Target, a bacterial DUF2442 domain-containing protein: MNPRIKQVIPRDDYKLLLFFTNGEKGVYDCLHLLDFGVFKELQDKNYFKLAKALHGTVVWPHEQDICPDTLYLDSVKENA

Starting antibody Fv: VH: EVKLVESGGGLVKPGGSLKLSCAASGFTLSSLILSWIRQTPEKRLEWVATILSVSSDTYYPDSVKGRFTISKDNARNTLYLQMSSLRSGDTALYYCTRQSSELLGLTVWGQGTTVTVSS VL: DVLMTQTPLSLPVSLGDQASISCRSSQSLLNEVLGNKLEWYLQKPGQSPKLLIYKASNRFSGVPDRFSGSGSGTDFTLKISRVEAEDLGVYYCFQTSNELFTFGSGTKLEIK

The predicted pose of the binder on its target:
Amino acid sequence: MNPRIKQVIPRDDYKLLLFFTNGEKGVYDCLHLLDFGVFKELQDKNYFKLAKALHGTVVWPHEQDICPDTLYLDSVKENA
Amino acid sequence: EVKLVESGGGLVKPGGSLKLSCAASGFTLSSLILSWIRQTPEKRLEWVATILSVSSDTYYPDSVKGRFTISKDNARNTLYLQMSSLRSGDTALYYCTRQSSELLGLTVWGQGTTVTVSS
Amino acid sequence: DVLMTQTPLSLPVSLGDQASISCRSSQSLLNEVLGNKLEWYLQKPGQSPKLLIYKASNRFSGVPDRFSGSGSGTDFTLKISRVEAEDLGVYYCFQTSNELFTFGSGTKLEIK
């Protein structure tokens, strides 16, 4: 079972700074999503900043969410 | 090393069905955008299907919508293309491809598997 | 649907020549956030296509600097400043806007 999201800090460049339950940190780049379906709304930086950690993943108010395994596997990790 | 290997192509009659597989190694399917691209005998490249790993949402051009289904099995690390109601115009070499989250385009391609639709 | 018109369809050159390939889309490919959603691929004989240029002008890792992409919106150009034998093959432009993806018809770069 991959670690889950404990905290998220959205950045102005459409990246998410992620803190995982195992103590790791990672950066996830959302740019590739922004031309697809419900994720098009994230192009608005004021809306993008509303990301929050909920139930082990990242969600936005209008029910966009990202698979937590994807967030862990596809984020660029920082060494401790 | 990062690798995609397609299989399941063959000869099929019009109206028939076929399921293509794409085995991934060196990375997991749960982290990427995955697509099927086909190349016709005339050497035209055509996009066929895309699946987003983040949501499992799928996208298709009108030419295959309703006839083709992209899916994945994360446990087997395998991408699929289920094709039905096949037509002669579906004859092509089918590639699976992936795009990284960094918007770098289609950075990994398999060698392809050939589908021939002929009476 | 977004139509991609690629010219020329065949481009005979001598080694060392400059080559120029044009790609025109029926709609703007410029996104305010994502930039120009236009890529260039080379398919050498017997091989799968390989990415050369993304976002209209950025060279992918390992692509020689003799390849350059330019243009914005609807008109795009790929240039090869000094053609080498390894550059021969078919070049495709590719657009990725709005979940509808379209390749150009291809340009075959070949020796005179």

The site centres on target residues Leu31 to Lys40, a stretch of helix and loop that presents His32, Asp35 and Phe36, with a neighbouring patch from Asp65 to Asp74. At the start, VH Ile33, VH Leu52, VH Tyr59, VL Glu99 and VL Phe101 gather around target Phe36. VL Lys37 forms a salt bridge with target Asp35, and VL Glu99 forms another with target Lys40.

Binder residues carry VH or VL throughout, and unprefixed residues belong to the target. Numbering is sequential along each chain and follows no antibody scheme. All structures and binding effects here are computed predictions, not experimental measurements. Each variant is built on the best design so far, the incumbent, and compared with it.

VH Tyr59Val sends predicted affinity down. The CDR-H2 tyrosine lies against Phe36, and with valine the complex cannot be modelled reliably. A short, branched side chain probably cannot replace the ring's reach and surface, so the starting design stays.

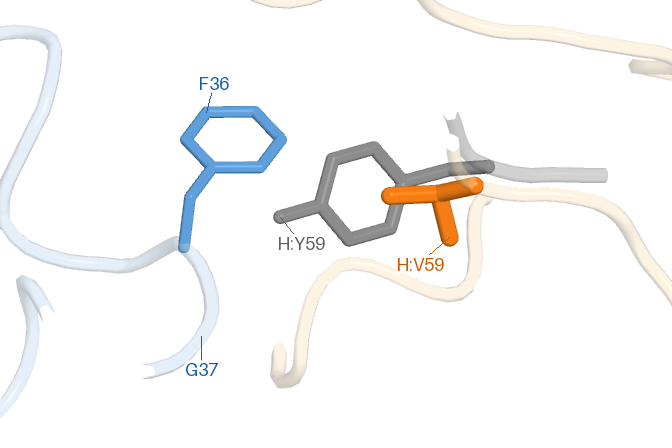
VH Tyr59Val beside target Phe36 and Gly37, with the old side chain in gray, the new one in orange and target residues in blue. In every panel, a dashed line is a polar contact in that particular model; the text goes by what most predictions agree on, which may be fewer bonds.

VH Ser53Tyr + VL Leu34Lys seems to hurt modelled binding and is dropped. The serine only grazes Cys67 and Thr70, while the leucine rests on target Leu31, Leu34 and Asp35. There is no trustworthy structure for the variant. Tyrosine may be too bulky, or lysine may suit the leucine patch poorly, but the two effects cannot be separated.

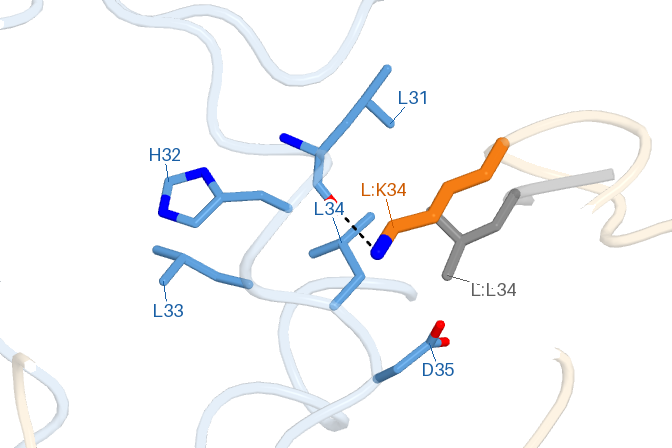
VL Leu34Lys with the target stretch from Leu31 to Asp35.

The takeaway for VH Ser101Arg is that predicted binding holds steady. The CDR-H3 serine hydrogen-bonds to Asp74 and, through its backbone, to His32. Arginine keeps the packing against His32 and replaces those bonds with a salt bridge to Asp74. That looks like an even trade, and serine stays.

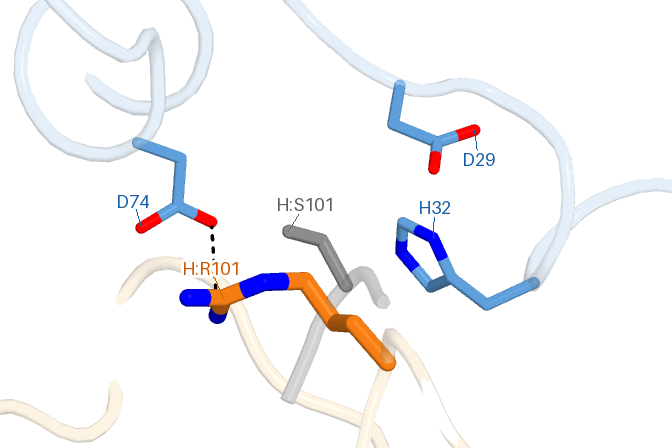
VH Ser101Arg with target Asp29, His32 and Asp74.

After VH Ser53Asp, the binder is expected to gain affinity over the incumbent. Where serine hardly reaches the target, aspartate hydrogen-bonds to His32, packs against Thr70 and makes a backbone hydrogen bond to it. These additions apparently outweigh both the nearby negative charge of Asp74 and the loss of contact between VH Val54 and Thr70. The mutation is carried forward.

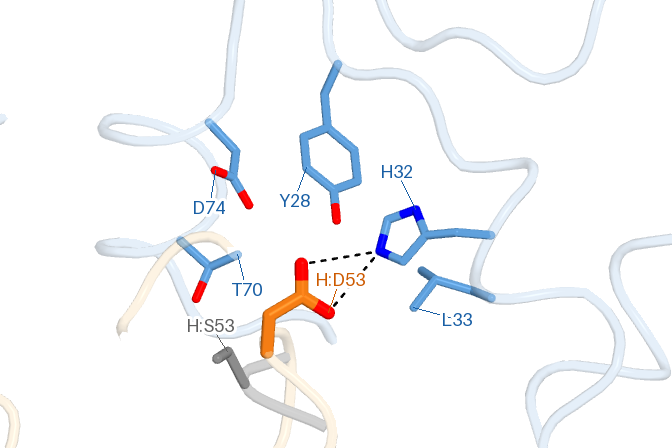
VH Ser53Asp with target His32, Thr70 and Asp74.

VH Gln99Arg performs like the incumbent in the predictions. Neither side chain holds a steady contact with the target from this CDR-H3 position. VH Tyr59 picks up a contact with Gly37 to no evident benefit, and the variant is set aside.

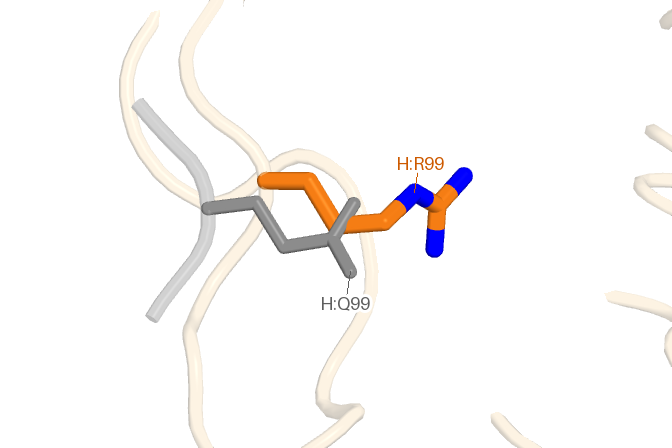
VH Gln99Arg, with no target residue close enough to draw.

The short version for VH Leu32Thr + VH Gln99Arg is better predicted binding, and both mutations are kept. Arginine now lies against Phe36, while threonine gives up the leucine's faint touch on Asp74. Elsewhere, VH Leu103 leaves Leu31 and His32, and VH Leu104 takes over at His32. VH Tyr59 reaches Gly37, VL Glu99 adds a backbone-to-backbone hydrogen bond with Asp35, and VL Asn98 loses a hydrogen bond to Lys40.

Since arginine alone makes no difference, the threonine seems to help indirectly, perhaps by letting CDR-H3 settle differently. Whether it would help without the arginine is untested.

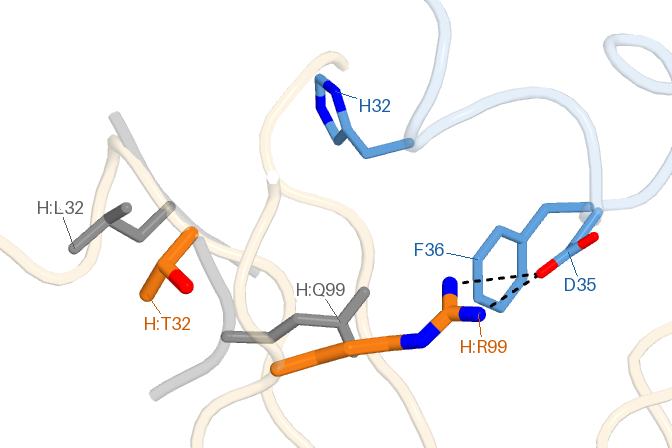
VH Leu32Thr + VH Gln99Arg with target His32, Asp35 and Phe36.

VH Tyr59Asn + VL Glu99Gln sends predicted affinity sharply down and is discarded. In the incumbent, the tyrosine covers Phe36 and Gly37. The glutamate touches Phe36, bonds to the backbones of Asp35 and Gly37, and pairs with Lys40. The variant has no dependable binding geometry. Removing a ring and a charge from the same target segment plausibly explains this, though the share of each is unknown.

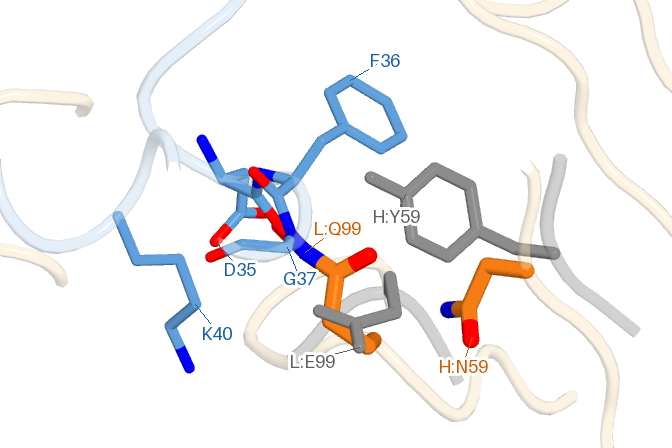
VH Tyr59Asn + VL Glu99Gln with target Asp35, Phe36, Gly37 and Lys40.

VH Tyr59Thr seems to hurt computed binding badly, so tyrosine stays. Again the model finds no convincing placement. Threonine keeps a hydroxyl but is much shorter, which suggests that the aromatic surface against Phe36 and Gly37 is what matters.

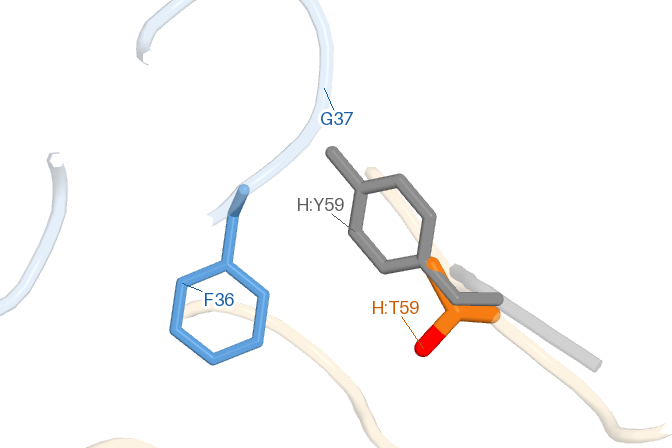
VH Tyr59Thr with target Phe36 and Gly37.

For VL Phe101Trp, the takeaway is that predicted binding improves. Both CDR-L3 side chains pack against Phe36, and no new partner appears. The larger indole probably covers that ring more fully. Tryptophan joins the incumbent.

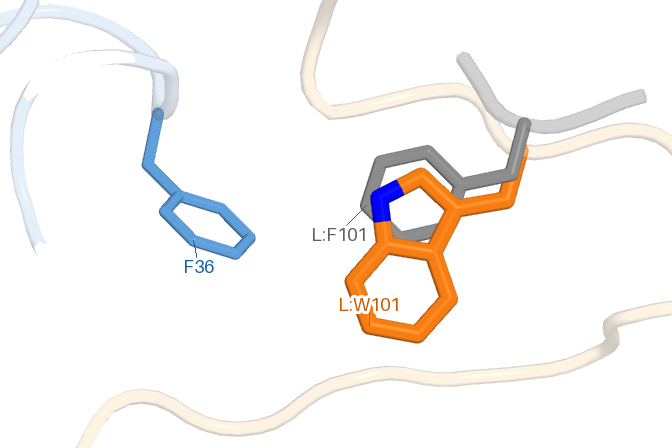
VL Phe101Trp with target Phe36.

After VH Val54Thr, the binder is expected to lose affinity. Valine sits among Leu33, Phe39 and Ile66, with its backbone bonded to that of Cys67. Threonine keeps most of this but exchanges Phe39 for Thr70. The two are nearly the same shape, so the likely cost is putting a hydroxyl in a hydrophobic pocket. Valine is retained.

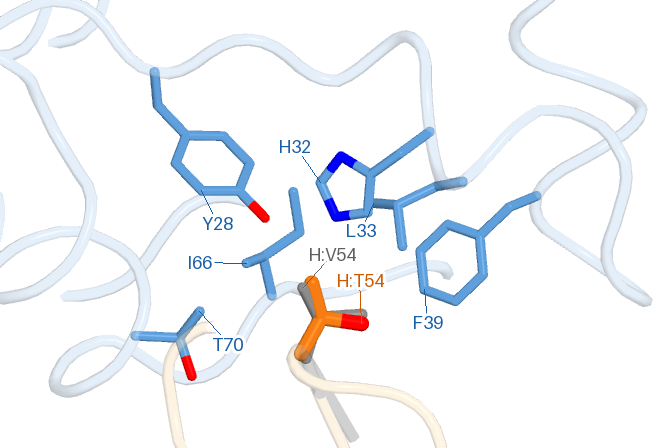
VH Val54Thr with target Leu33, Phe39, Ile66 and Thr70.

VH Asp57Arg + VL Leu34Pro falls far short of the incumbent in the predictions and is dropped. The aspartate only brushes Val38 and Phe39, whereas the leucine packs against target Leu31, Leu34 and Asp35. No reliable structure emerges. Proline could distort CDR-L1 and remove that packing, but the charge reversal may also contribute.

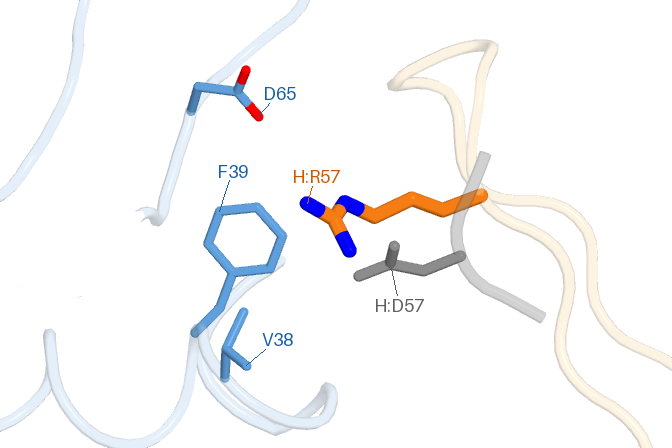
VH Asp57Arg with target Val38, Phe39 and Asp65.

In short, VH Tyr59Val + VL Asn31Gln is predicted to bind much worse, and neither mutation is kept. Valine loses the tyrosine's hold on Phe36 and Gly37, and the salt bridge from VL Glu99 to Lys40 disappears, although VH Thr50 now meets Phe36. Glutamine skims Asp35 as well as Gln43, which the asparagine already grazes. The earlier single mutation makes valine the main suspect without clearing glutamine.

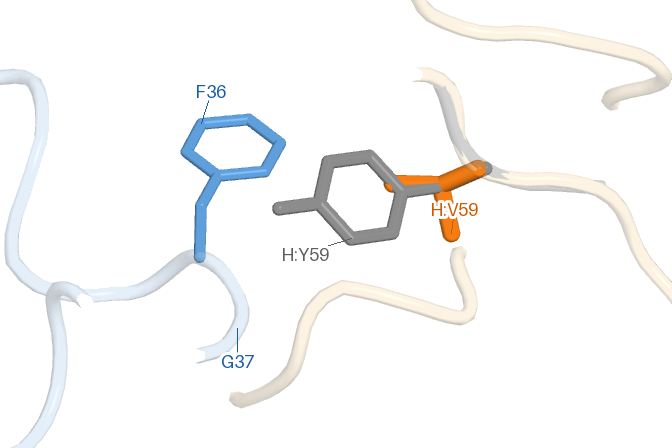
VH Tyr59Val with target Phe36 and Gly37.

With VH Leu52Thr, predicted affinity goes down. Leucine spans Phe36 and Phe39, while threonine reaches only Phe36. VH Thr50 gains contact with Phe36, but the backbone bonds from VH Asp53 to Thr70 and from VH Val54 to Cys67 are lost, as is the contact of VH Tyr59 with Gly37. Leucine appears to help seat the whole of CDR-H2, and it stays.

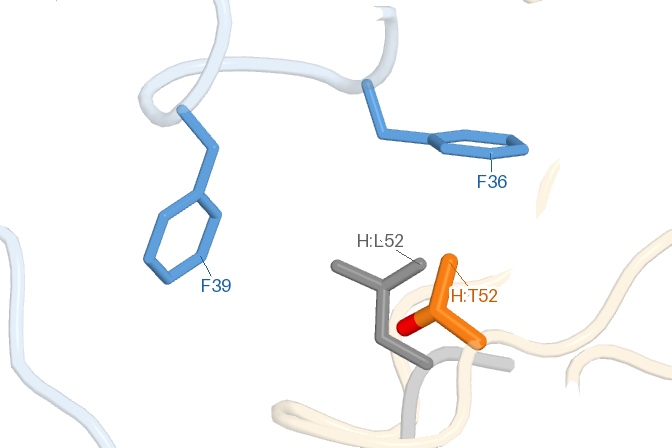
VH Leu52Thr with target Phe36 and Phe39.

VH Ile33Met appears to weaken modelled binding and is not adopted. The CDR-H1 isoleucine bridges His32 and Phe36, and methionine keeps only Phe36, which VH Thr50 also touches in this variant. A compact, branched side chain may fill this space better than a long, flexible one.

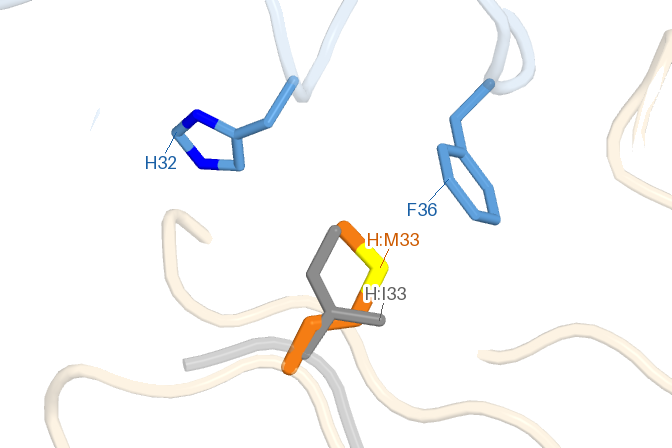
VH Ile33Met with target His32 and Phe36.

The takeaway for VH Asp53Asn + VL Thr96Val is that predicted binding deteriorates greatly, so the incumbent stands. Local contacts do not explain it: asparagine keeps the bonds to His32 and Thr70, and valine, like threonine, scarcely meets Asp35. However, VH Arg99 loses the hold it has in the incumbent, namely a hydrogen bond to the His32 backbone, a salt bridge with Asp35 and packing against Phe36. Either mutation could be responsible.

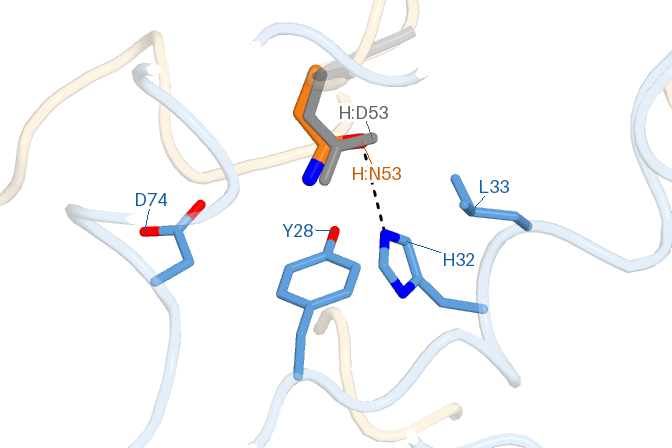
VH Asp53Asn with target Tyr28, His32, Leu33 and Asp74.

After VL Leu34Phe, the binder is expected to suffer a large loss in affinity. Phenylalanine touches the same target residues, Leu31, Leu34 and Asp35, and VH Thr50 gains Phe36, so the contacts offer no clear reason. The rigid, larger ring may simply fit poorly. Leucine remains.

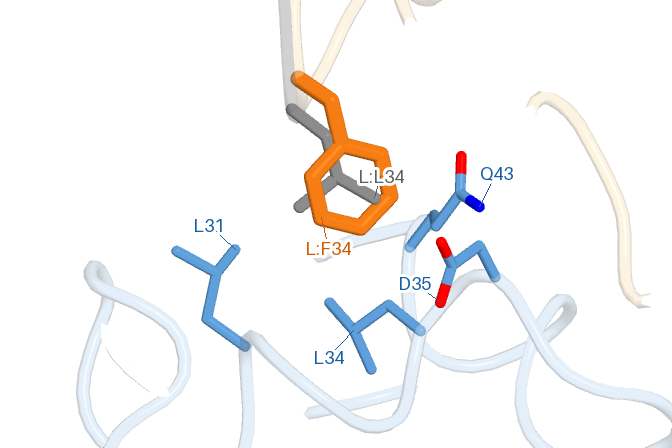
VL Leu34Phe with target Leu31, Leu34, Asp35 and Gln43.

VH Arg99Asn is predicted to underperform the incumbent by a wide margin and is rejected. Asparagine keeps none of the arginine's contacts with His32, Asp35 and Phe36, and VH Leu104 comes away from His32 too. In this background, the position seems to need arginine's length and positive charge.

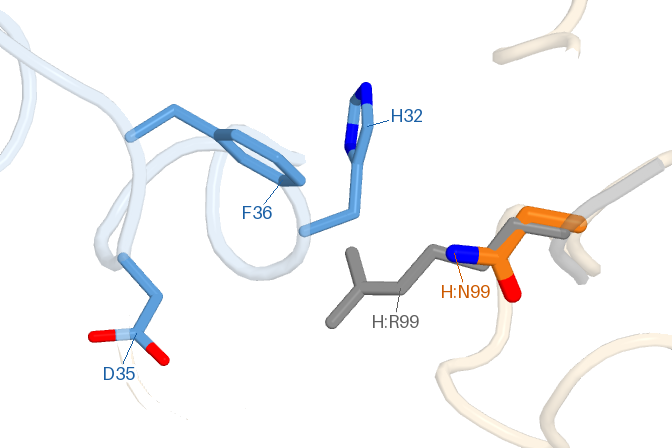
VH Arg99Asn with target His32, Asp35 and Phe36.

The best design overall carries VH Leu32Thr + VH Ser53Asp + VH Gln99Arg + VL Phe101Trp. It is predicted to bind far better than the start, with moderate confidence in the modelled interface.

Final Fv: VH: EVKLVESGGGLVKPGGSLKLSCAASGFTLSSTILSWIRQTPEKRLEWVATILDVSSDTYYPDSVKGRFTISKDNARNTLYLQMSSLRSGDTALYYCTRRSSELLGLTVWGQGTTVTVSS VL: DVLMTQTPLSLPVSLGDQASISCRSSQSLLNEVLGNKLEWYLQKPGQSPKLLIYKASNRFSGVPDRFSGSGSGTDFTLKISRVEAEDLGVYYCFQTSNELWTFGSGTKLEIK

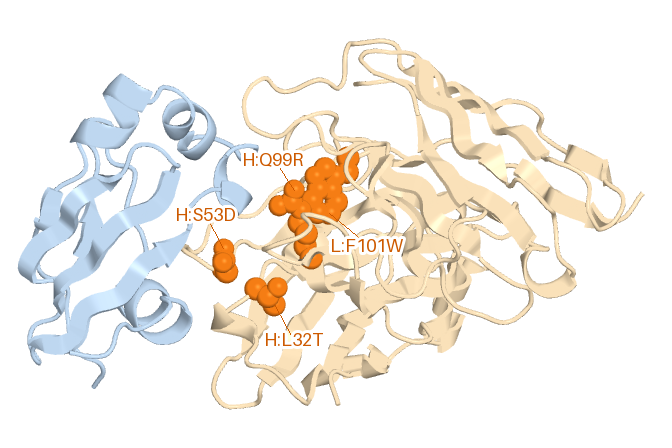
The whole final complex, with the target in pale blue, the binder in pale orange and side chains that differ from the start as orange spheres.

For this target, the predictions favor enclosing Phe36 with aromatic and aliphatic side chains: tyrosine at VH 59, tryptophan at VL 101, leucine at VH 52 and isoleucine at VH 33. On either side, they favor valine at VH 54 for the pocket formed by Leu33, Phe39 and Ile66, and leucine at VL 34 against target Leu31 and Leu34.

The preferred polar partners are aspartate at VH 53 for His32 and Thr70, and arginine at VH 99 for His32 and Asp35, with the arginine paying off in the company of VH Thr32. VL Lys37 and VL Glu99 supply salt bridges to Asp35 and Lys40, though neither is tested alone. The predictions argue against short side chains at VH 59, threonine at VH 52 or VH 54, methionine at VH 33, phenylalanine at VL 34, and shortening VH Arg99 once it engages the target.